Side-chain replacements in a nanobody directed at a stress-response A/B barrel protein

The target is a stress-response A/B barrel domain-containing protein from Tetrasphaera japonica. The site lies toward its C-terminus, where a helical stretch, interrupted by a loop proline, leads into a strand. The binder is a nanobody of 123 residues. All structures and binding outcomes described here are computational predictions, and none comes from an assay.

Target sequence: MPDPGGHEPKPTRSLTHSTADGRKDTIMAIQQVTLSWLKEPDNEDHIRRLTEAAEKLKEIPGVCEVSIHPCARLGRPSQDETFHSALVVRFESAEAARAYGPHPLHVRAAELSQELTTQVRSYSYEL

Starting binder sequence: QVQLVESGGGLVQAGGSLRLSCAASGSTPSGDFWGWYRQAPGKERELVAAIPEDDDTGYADSVKGRFTISRDNAKNTVYLQMNSLKPEDTAVYYCNFFDQDNIGGSEEFKFYWGKGTPVTVSS

Backbone model:
Amino acid sequence: MPDPGGHEPKPTRSLTHSTADGRKDTIMAIQQVTLSWLKEPDNEDHIRRLTEAAEKLKEIPGVCEVSIHPCARLGRPSQDETFHSALVVRFESAEAARAYGPHPLHVRAAELSQELTTQVRSYSYEL
Amino acid sequence: QVQLVESGGGLVQAGGSLRLSCAASGSTPSGDFWGWYRQAPGKERELVAAIPEDDDTGYADSVKGRFTISRDNAKNTVYLQMNSLKPEDTAVYYCNFFDQDNIGGSEEFKFYWGKGTPVTVSS
């Protein structure tokens, strides 16, 4: 289980793969973080609609975990604290991450994000 | 800006075929996928077929084996060949192009939708 510098609660569905042998057929879980800048950051209805759309992403095959969080404003000069929220999605595999894009639940969430945000930045990495 | 124009819909008898086209105007950047979606009256829009940049095509179970998505990059066009049509295929068909644009170190999700082309399959 990776132990990043920030600590999150242990996930309820673990797809942690730690292997010191083989490397060939190892399934690599993928984590995606999407940072969003909201058009109206204090609009509670916008935040609720985005949260509801994010929760539905759990229904997409191969999605193991979904959470959405506000920016932690810790006052650290080296950190970009200009974003408003972070969506975190964990996929069981790269294949699941690729199938996620066109899935209607993801498309609906992306449409809503396009309506309610001024900018997003998205990062995917191996676990 | 990208604009998408669907064509090729119409009225067809069950068992027949149609080929839908969706042409993009303007230059098409490297995108993540093209997709065909459909929406019947009173139902939610559903994915029919998708073709990502690496050609790992996907289909809804209800159309697998009957429909084929393809593209012609020289024409900025995606196609949906629909064979063995059934009355339950009746819907408005929409094409979609997903383009993730990385401007100045940021990414912007862009979805481009066509206006839709109606397909009616009579029994």

Numbering is sequential along each chain and follows no antibody scheme. At the outset, binder residues Phe33, Tyr37, Leu47 and Ala50 surround target Pro102, while the binder's CDR3 loop reaches across helix and strand. Each mutant carries several replacements in the binder and is compared with the working design, the best obtained up to that point.

According to the structural model, F33R, D54N and F111Y together greatly decrease binding. In the starting binder, Phe33 rests against target Gly101 and Pro102, Phe111 lies on target Val107 and Ala110, and Asp54 grazes target Arg98. Added polarity may suit the two nonpolar patches poorly, but the mutant cannot be placed reliably, so its contacts are unknown. It is discarded.

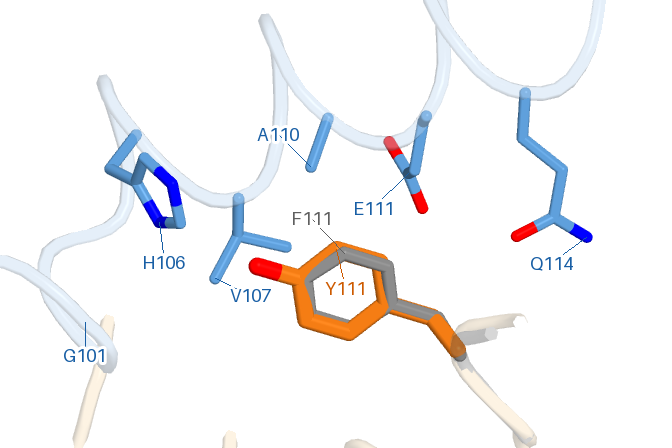
F111Y, laid onto the earlier pose near target Val107 and Ala110, with the old side chain gray, the new one orange and target residues blue. Each close-up shows one of several predicted models, with close polar atoms joined by dashes; the text counts only contacts that most of the models share.

The P52F, G105E, K110R mutant is predicted to engage the target more strongly than the working design does. Pro52 had no lasting contact, whereas Phe52 lays its ring against target Arg98 and Pro102, and binder Asp54 gains a salt bridge to that arginine. Arg110 hydrogen-bonds to the backbone of target Gln114, which the lysine only brushed. Taken together, the gains apparently outweigh the loss of hydrogen bonds from binder positions 105 to 107 to the target strand. All three replacements are carried forward.

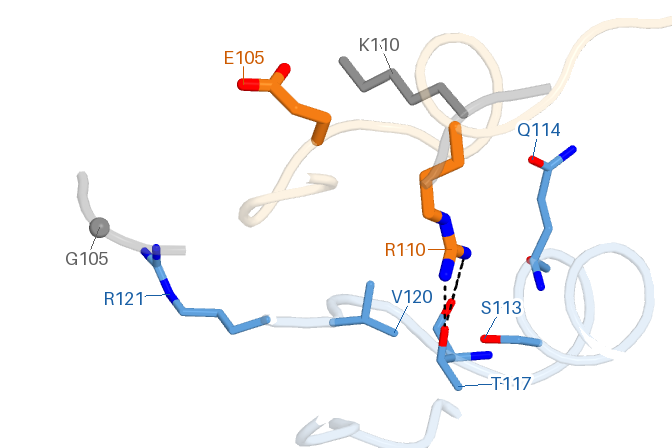
K110R and G105E beside target Gln114, Val120 and Arg121.

The computed outcome of A50G, T57A and R110N is a large loss of binding. Gly50 lacks the methyl group that met target Pro102, Ala57 gives up faint contacts with target Thr12 and Arg13, and Asn110 no longer holds target Gln114. As the binder shifts, its Phe33 also leaves target Gly101. A looser fit around the proline may contribute, and the mutant is set aside.

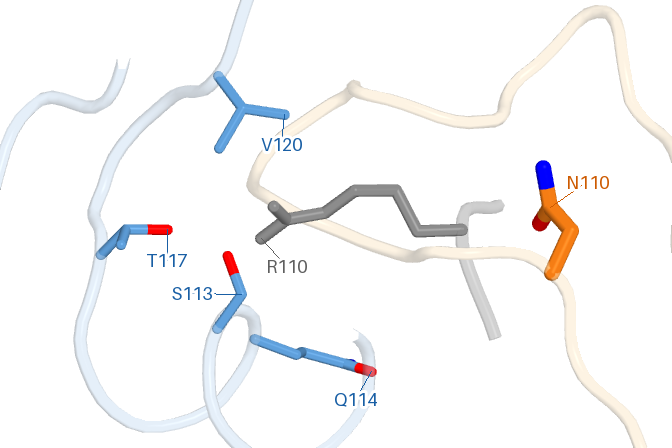
R110N with target Ser113, Gln114 and Thr117.

In the model, F33V, F52L and F111W sharply decrease binding, and none is kept. The two rings that met target Pro102 become smaller aliphatic groups, while a bulkier indole replaces the ring on target Val107 and Glu111. Lost coverage and crowding are both plausible, but there is no dependable pose in which to check either.

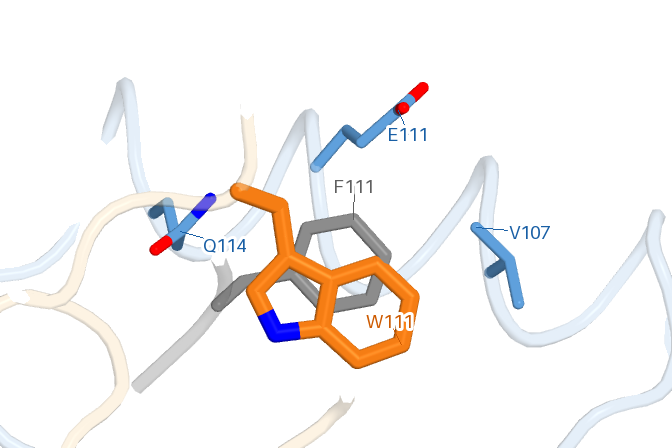
F111W with target Val107, Glu111 and Gln114.

The G104E, R110K, F111G mutant is expected to bind far less strongly than the working design, which stays in place. Gly111 has no side chain to cover target Val107 and Glu111, and binder positions 110 and 111 both lose their hydrogen bonds to target Gln114. Glu104 merely skims the target strand. Glycine at 111 probably leaves a gap and also makes the backbone more mobile.

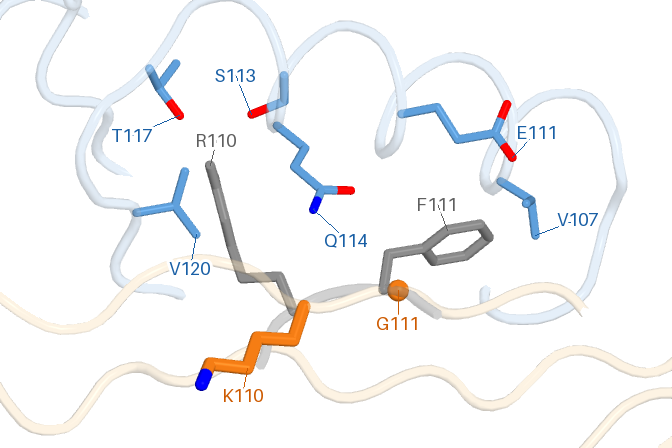
F111G and R110K near target Val107, Glu111 and Gln114.

For F52Y, D54F and D101E, the predicted outcome is a large loss of binding. Tyr52 preserves the contacts with target Arg98 and Pro102, and binder residue 101 is off the interface before and after. Phe54, however, cannot form the aspartate's salt bridge to target Arg98, making that lost charge pair the likeliest cause. The replacements are dropped.

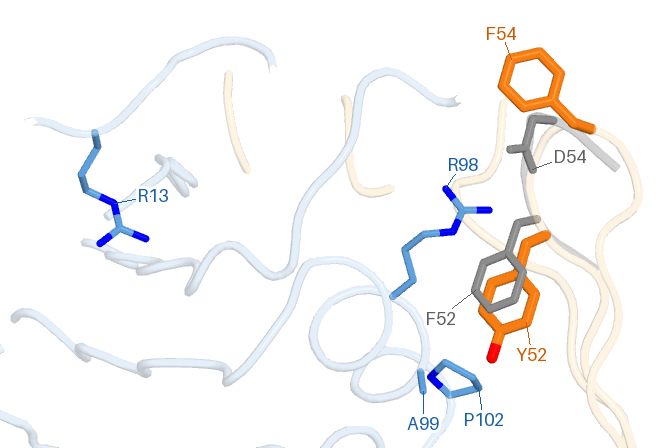
F52Y and D54F with target Arg13, Arg98 and Pro102.

According to the model, G58A, N102S and I103P leave binding essentially unaffected. The original residues had only glancing contacts, Gly58 with target Arg13 and the other two with the target strand, and their successors have no steady ones. Such contacts seem to be worth little. The working design is retained.

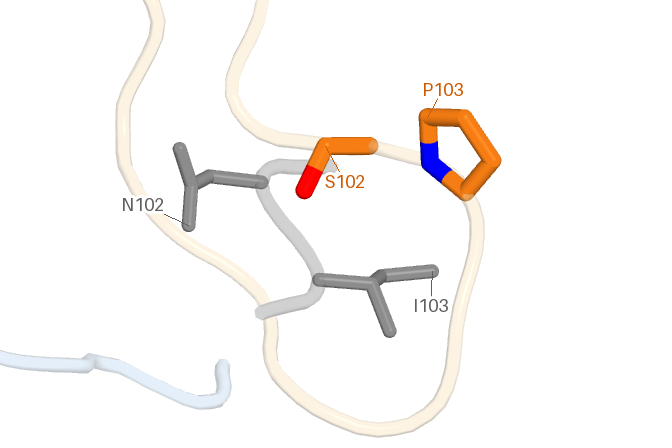
N102S and I103P, with the old binder laid onto the new pose and no target residue near enough to draw.

The D56G, D101Q, E107H mutant is modelled as engaging the target about as strongly as the working design. Unlike the glutamate, His107 pairs its backbone with target Val120 and hydrogen-bonds to target Arg121. Gly56, though, forfeits salt bridges to target Arg13 and Arg98, and binder Phe98 leaves target Ala110, while Gln101 stays out of contact. The contacts do not show whether these changes cancel or each matters little, and nothing is adopted.

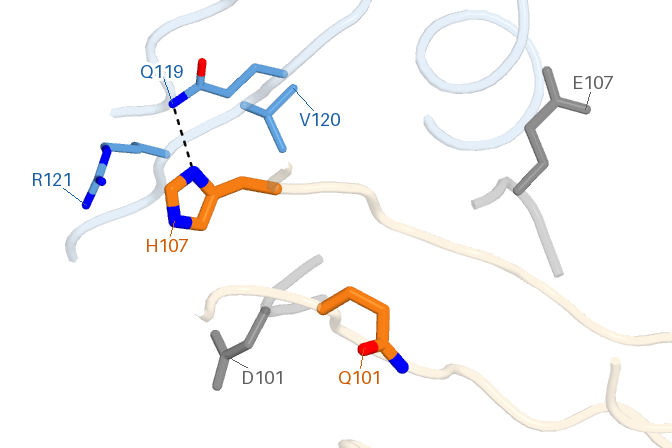
E107H and D101Q with target Gln119, Val120 and Arg121, the old binder laid onto the new pose.

The outcome of F33R and N102T is a predicted loss of binding, so neither is kept. Arg33 still lies against target Gly101 and Pro102 and even hydrogen-bonds to the glycine's backbone, while Thr102 sheds only marginal strand contacts. Elsewhere, binder Asp56 and Phe98 part from target Arg98 and Ala110, respectively. The new bond may not repay the cost of taking a charged group out of water.

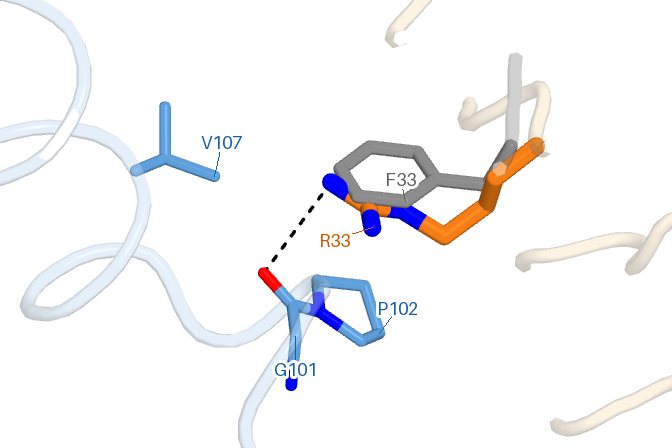
F33R beside target Gly101, Pro102 and Val107.

In the model, D56G and R110G leave binding much as it was. Gly56 gives up the aspartate's salt bridges to target Arg13 and Arg98, and Gly110 loses the arginine's hold on target Gln114, while binder Trp113 settles against target Glu111. The lost polar contacts therefore seem dispensable, although the new packing may partly compensate. The working design is unchanged.

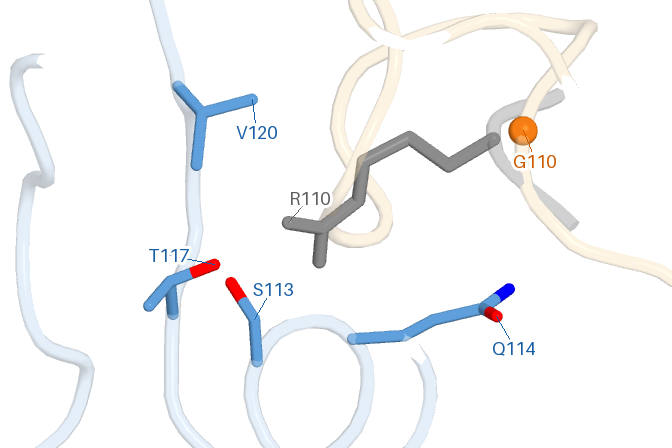
R110G with target Ser113, Gln114 and Thr117.

The structural model indicates that F33M with F52D greatly decreases binding. Met33 keeps the phenylalanine's partners, but Asp52 scarcely reaches target Arg98 and Pro102, and binder Tyr37 and Leu47 lose contacts with that proline too. A broad ring at 52 appears more useful than a short acid, even beside an arginine. The pair is rejected.

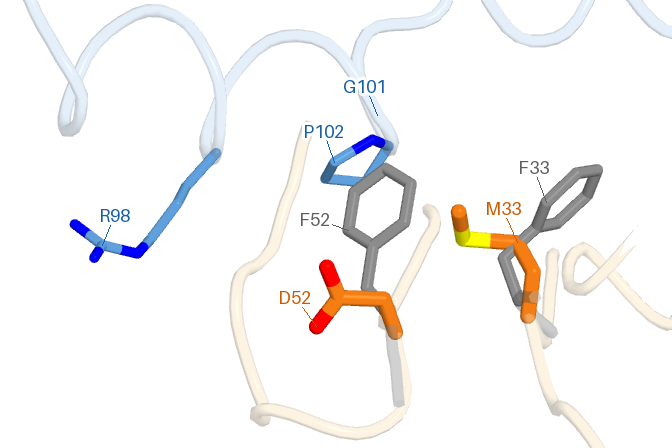
F33M and F52D near target Arg98, Gly101 and Pro102, the old binder laid onto the new pose.

The F52W, I103L, G104S mutant is predicted to bind about as strongly as the working design, and does not replace it. Trp52 still covers target Arg98 and Pro102 and adds a hydrogen bond to the arginine's backbone, although binder Asp56 loses its salt bridge there. The other replacements alter only fleeting strand contacts. Position 52 seems to have room for a larger ring.

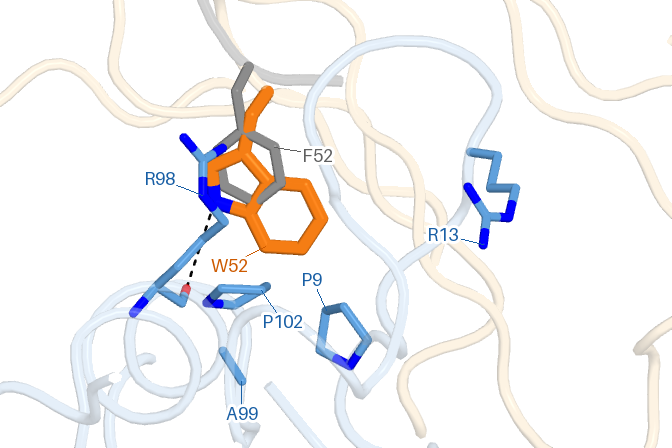
F52W with target Arg98, Ala99 and Pro102.

The computed outcome of Y59D and G104R is no real change in binding. Asp59 loses the tyrosine's slight contact with target Thr12. Arg104 hydrogen-bonds to target Arg121 through backbone, where glycine only grazed target Gln119. The exchange appears to bring little net benefit, and the working design stands.

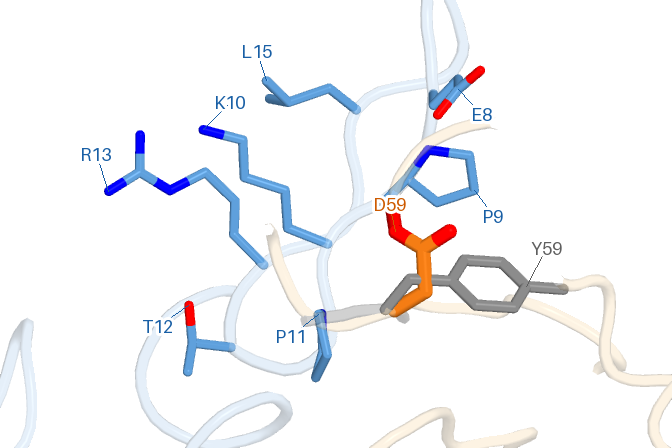
Y59D near target Pro11, Thr12 and Arg13.

According to the structural model, N102Y, E107H and F111V increase binding. His107 again ties onto target Val120 and Arg121, where glutamate had no steady hold. Val111 trades target Val107 for Ala110 while keeping the contact with target Glu111 and the backbone hydrogen bond to target Gln114. Tyr102 has no lasting partner. Since His107 appeared earlier without a net gain, the strand pairing may help only in this company. No replacement is isolated, and all three enter the working design.

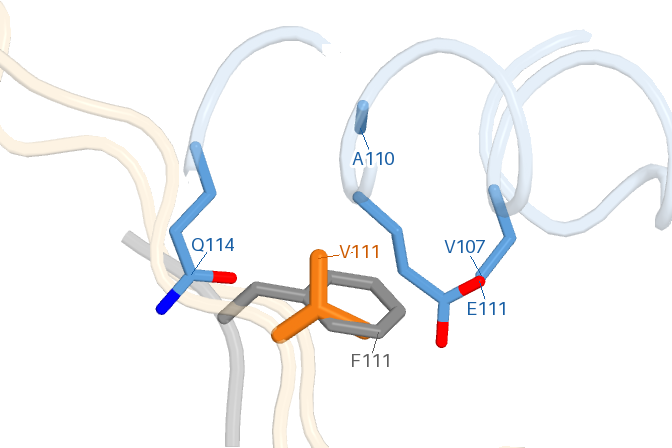
F111V with target Val107, Ala110, Glu111 and Gln114.

The Q100F, F109Y, V111W mutant is expected to engage the target less strongly than the working design does. Phe100 remains at the fringe of the interface. Tyr109 hydrogen-bonds to target Ser113 but loses target Thr34, and Trp111 spreads over target His106, Val107 and Ala110. Binder Phe98 loses its own hold on that histidine and alanine, suggesting that the indole crowds out a neighbour. The mutant is discarded.

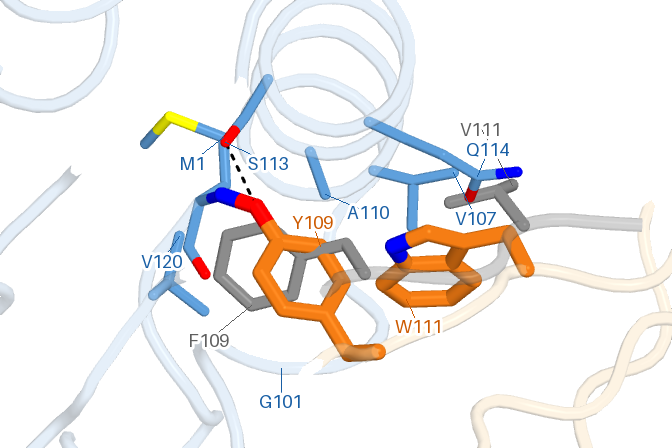
F109Y and V111W with target Val107, Ala110, Ser113 and Val120.

For F52Y, R110E and V111L, the prediction is no real change in binding. Tyr52 adds a hydrogen bond to the backbone of target Arg98, and Glu110 forms one to target Gln114, which the arginine now only brushes. Leu111 keeps target Glu111 but loses target Ala110, and binder His107 loses its hydrogen bonds to the strand. These changes may offset one another, and none is carried forward.

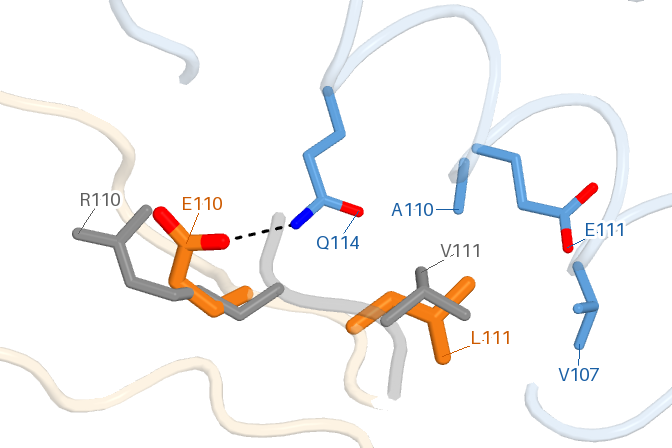
V111L and R110E beside target Ala110, Glu111 and Gln114.

In the model, Q100I, E108Q and F109I increase binding. Ile100 settles against target Val120, which glutamine hardly reached. Ile109 keeps target Ala110 and Val120 while exchanging target Thr34 and Ser113 for Gln114, and Gln108 stays peripheral. Branched nonpolar side chains seem to fit well where helix meets strand. The three replacements are adopted together.

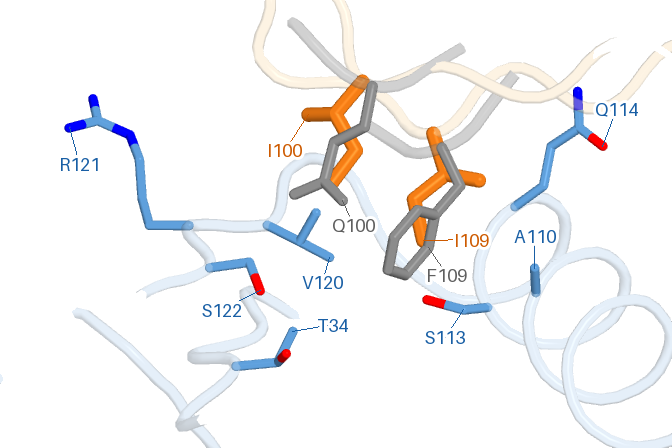
F109I and Q100I with target Ala110, Gln114 and Val120.

The S30I, G58L mutant is predicted to engage the target more strongly than the working design, and both replacements are kept. Leu58 supplies a nonpolar side chain that reaches target Ala99, where glycine made no steady contact. Binder residue 30 stays off the interface, so the leucine is the likelier contributor, though an indirect effect of Ile30 cannot be excluded.

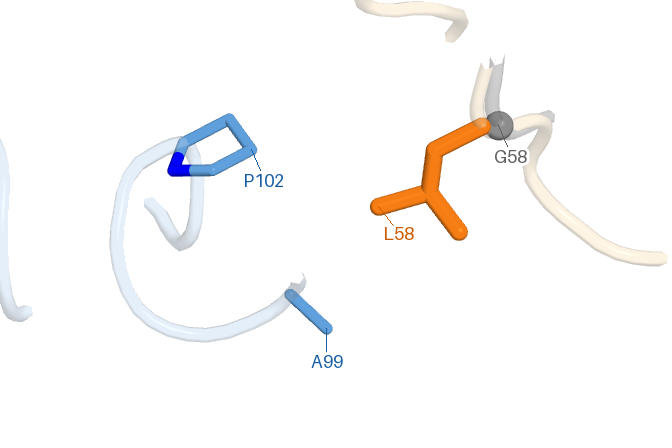
G58L beside target Ala99 and Pro102.

This mutant is the best design overall, with a confidently modelled interface and far better predicted binding than the start. It carries S30I, P52F, G58L, Q100I, N102Y, G105E, E107H, E108Q, F109I, K110R and F111V.

Final binder sequence: QVQLVESGGGLVQAGGSLRLSCAASGSTPIGDFWGWYRQAPGKERELVAAIFEDDDTLYADSVKGRFTISRDNAKNTVYLQMNSLKPEDTAVYYCNFFDIDYIGESHQIRVYWGKGTPVTVSS

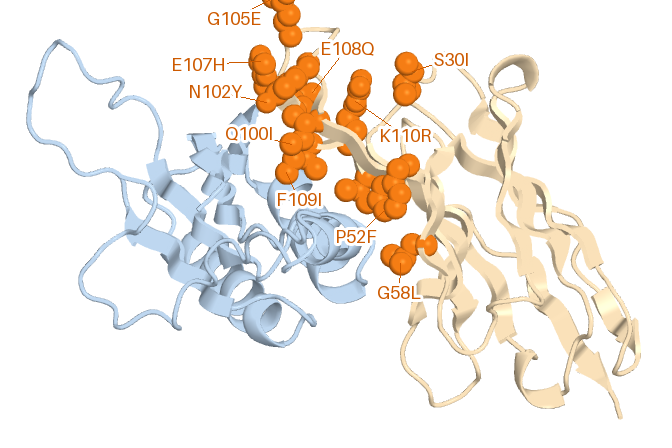
The whole final complex, target pale blue and binder pale orange, with side chains that differ from the start as orange spheres.

The predictions favor a binder that encloses target Pro102 with Phe33, Tyr37, Leu47, Ala50 and an aromatic ring at 52. Next to this cluster, they favor an acid at binder position 54 for target Arg98 and a leucine at 58 for target Ala99. Along the target helix, binder Phe98 and Trp113 provide broad surfaces, with compact branched residues at 109 and 111. At the strand, binder Ile100 meets target Val120, and binder His107 pairs with that valine's backbone and hydrogen-bonds to target Arg121. Binder positions 56, 102 to 104 and 110 appear tolerant.

Because replacements always came in groups, the liabilities are inferred. The predictions disfavor arginine at binder position 33, loss of the ring at 52 or the acid at 54, glycine at 50, and either glycine or a ring bulkier than phenylalanine at 111. An added hydrogen bond does not reliably raise predicted affinity, and this target appears to reward close nonpolar packing that leaves the neighbouring polar contacts intact.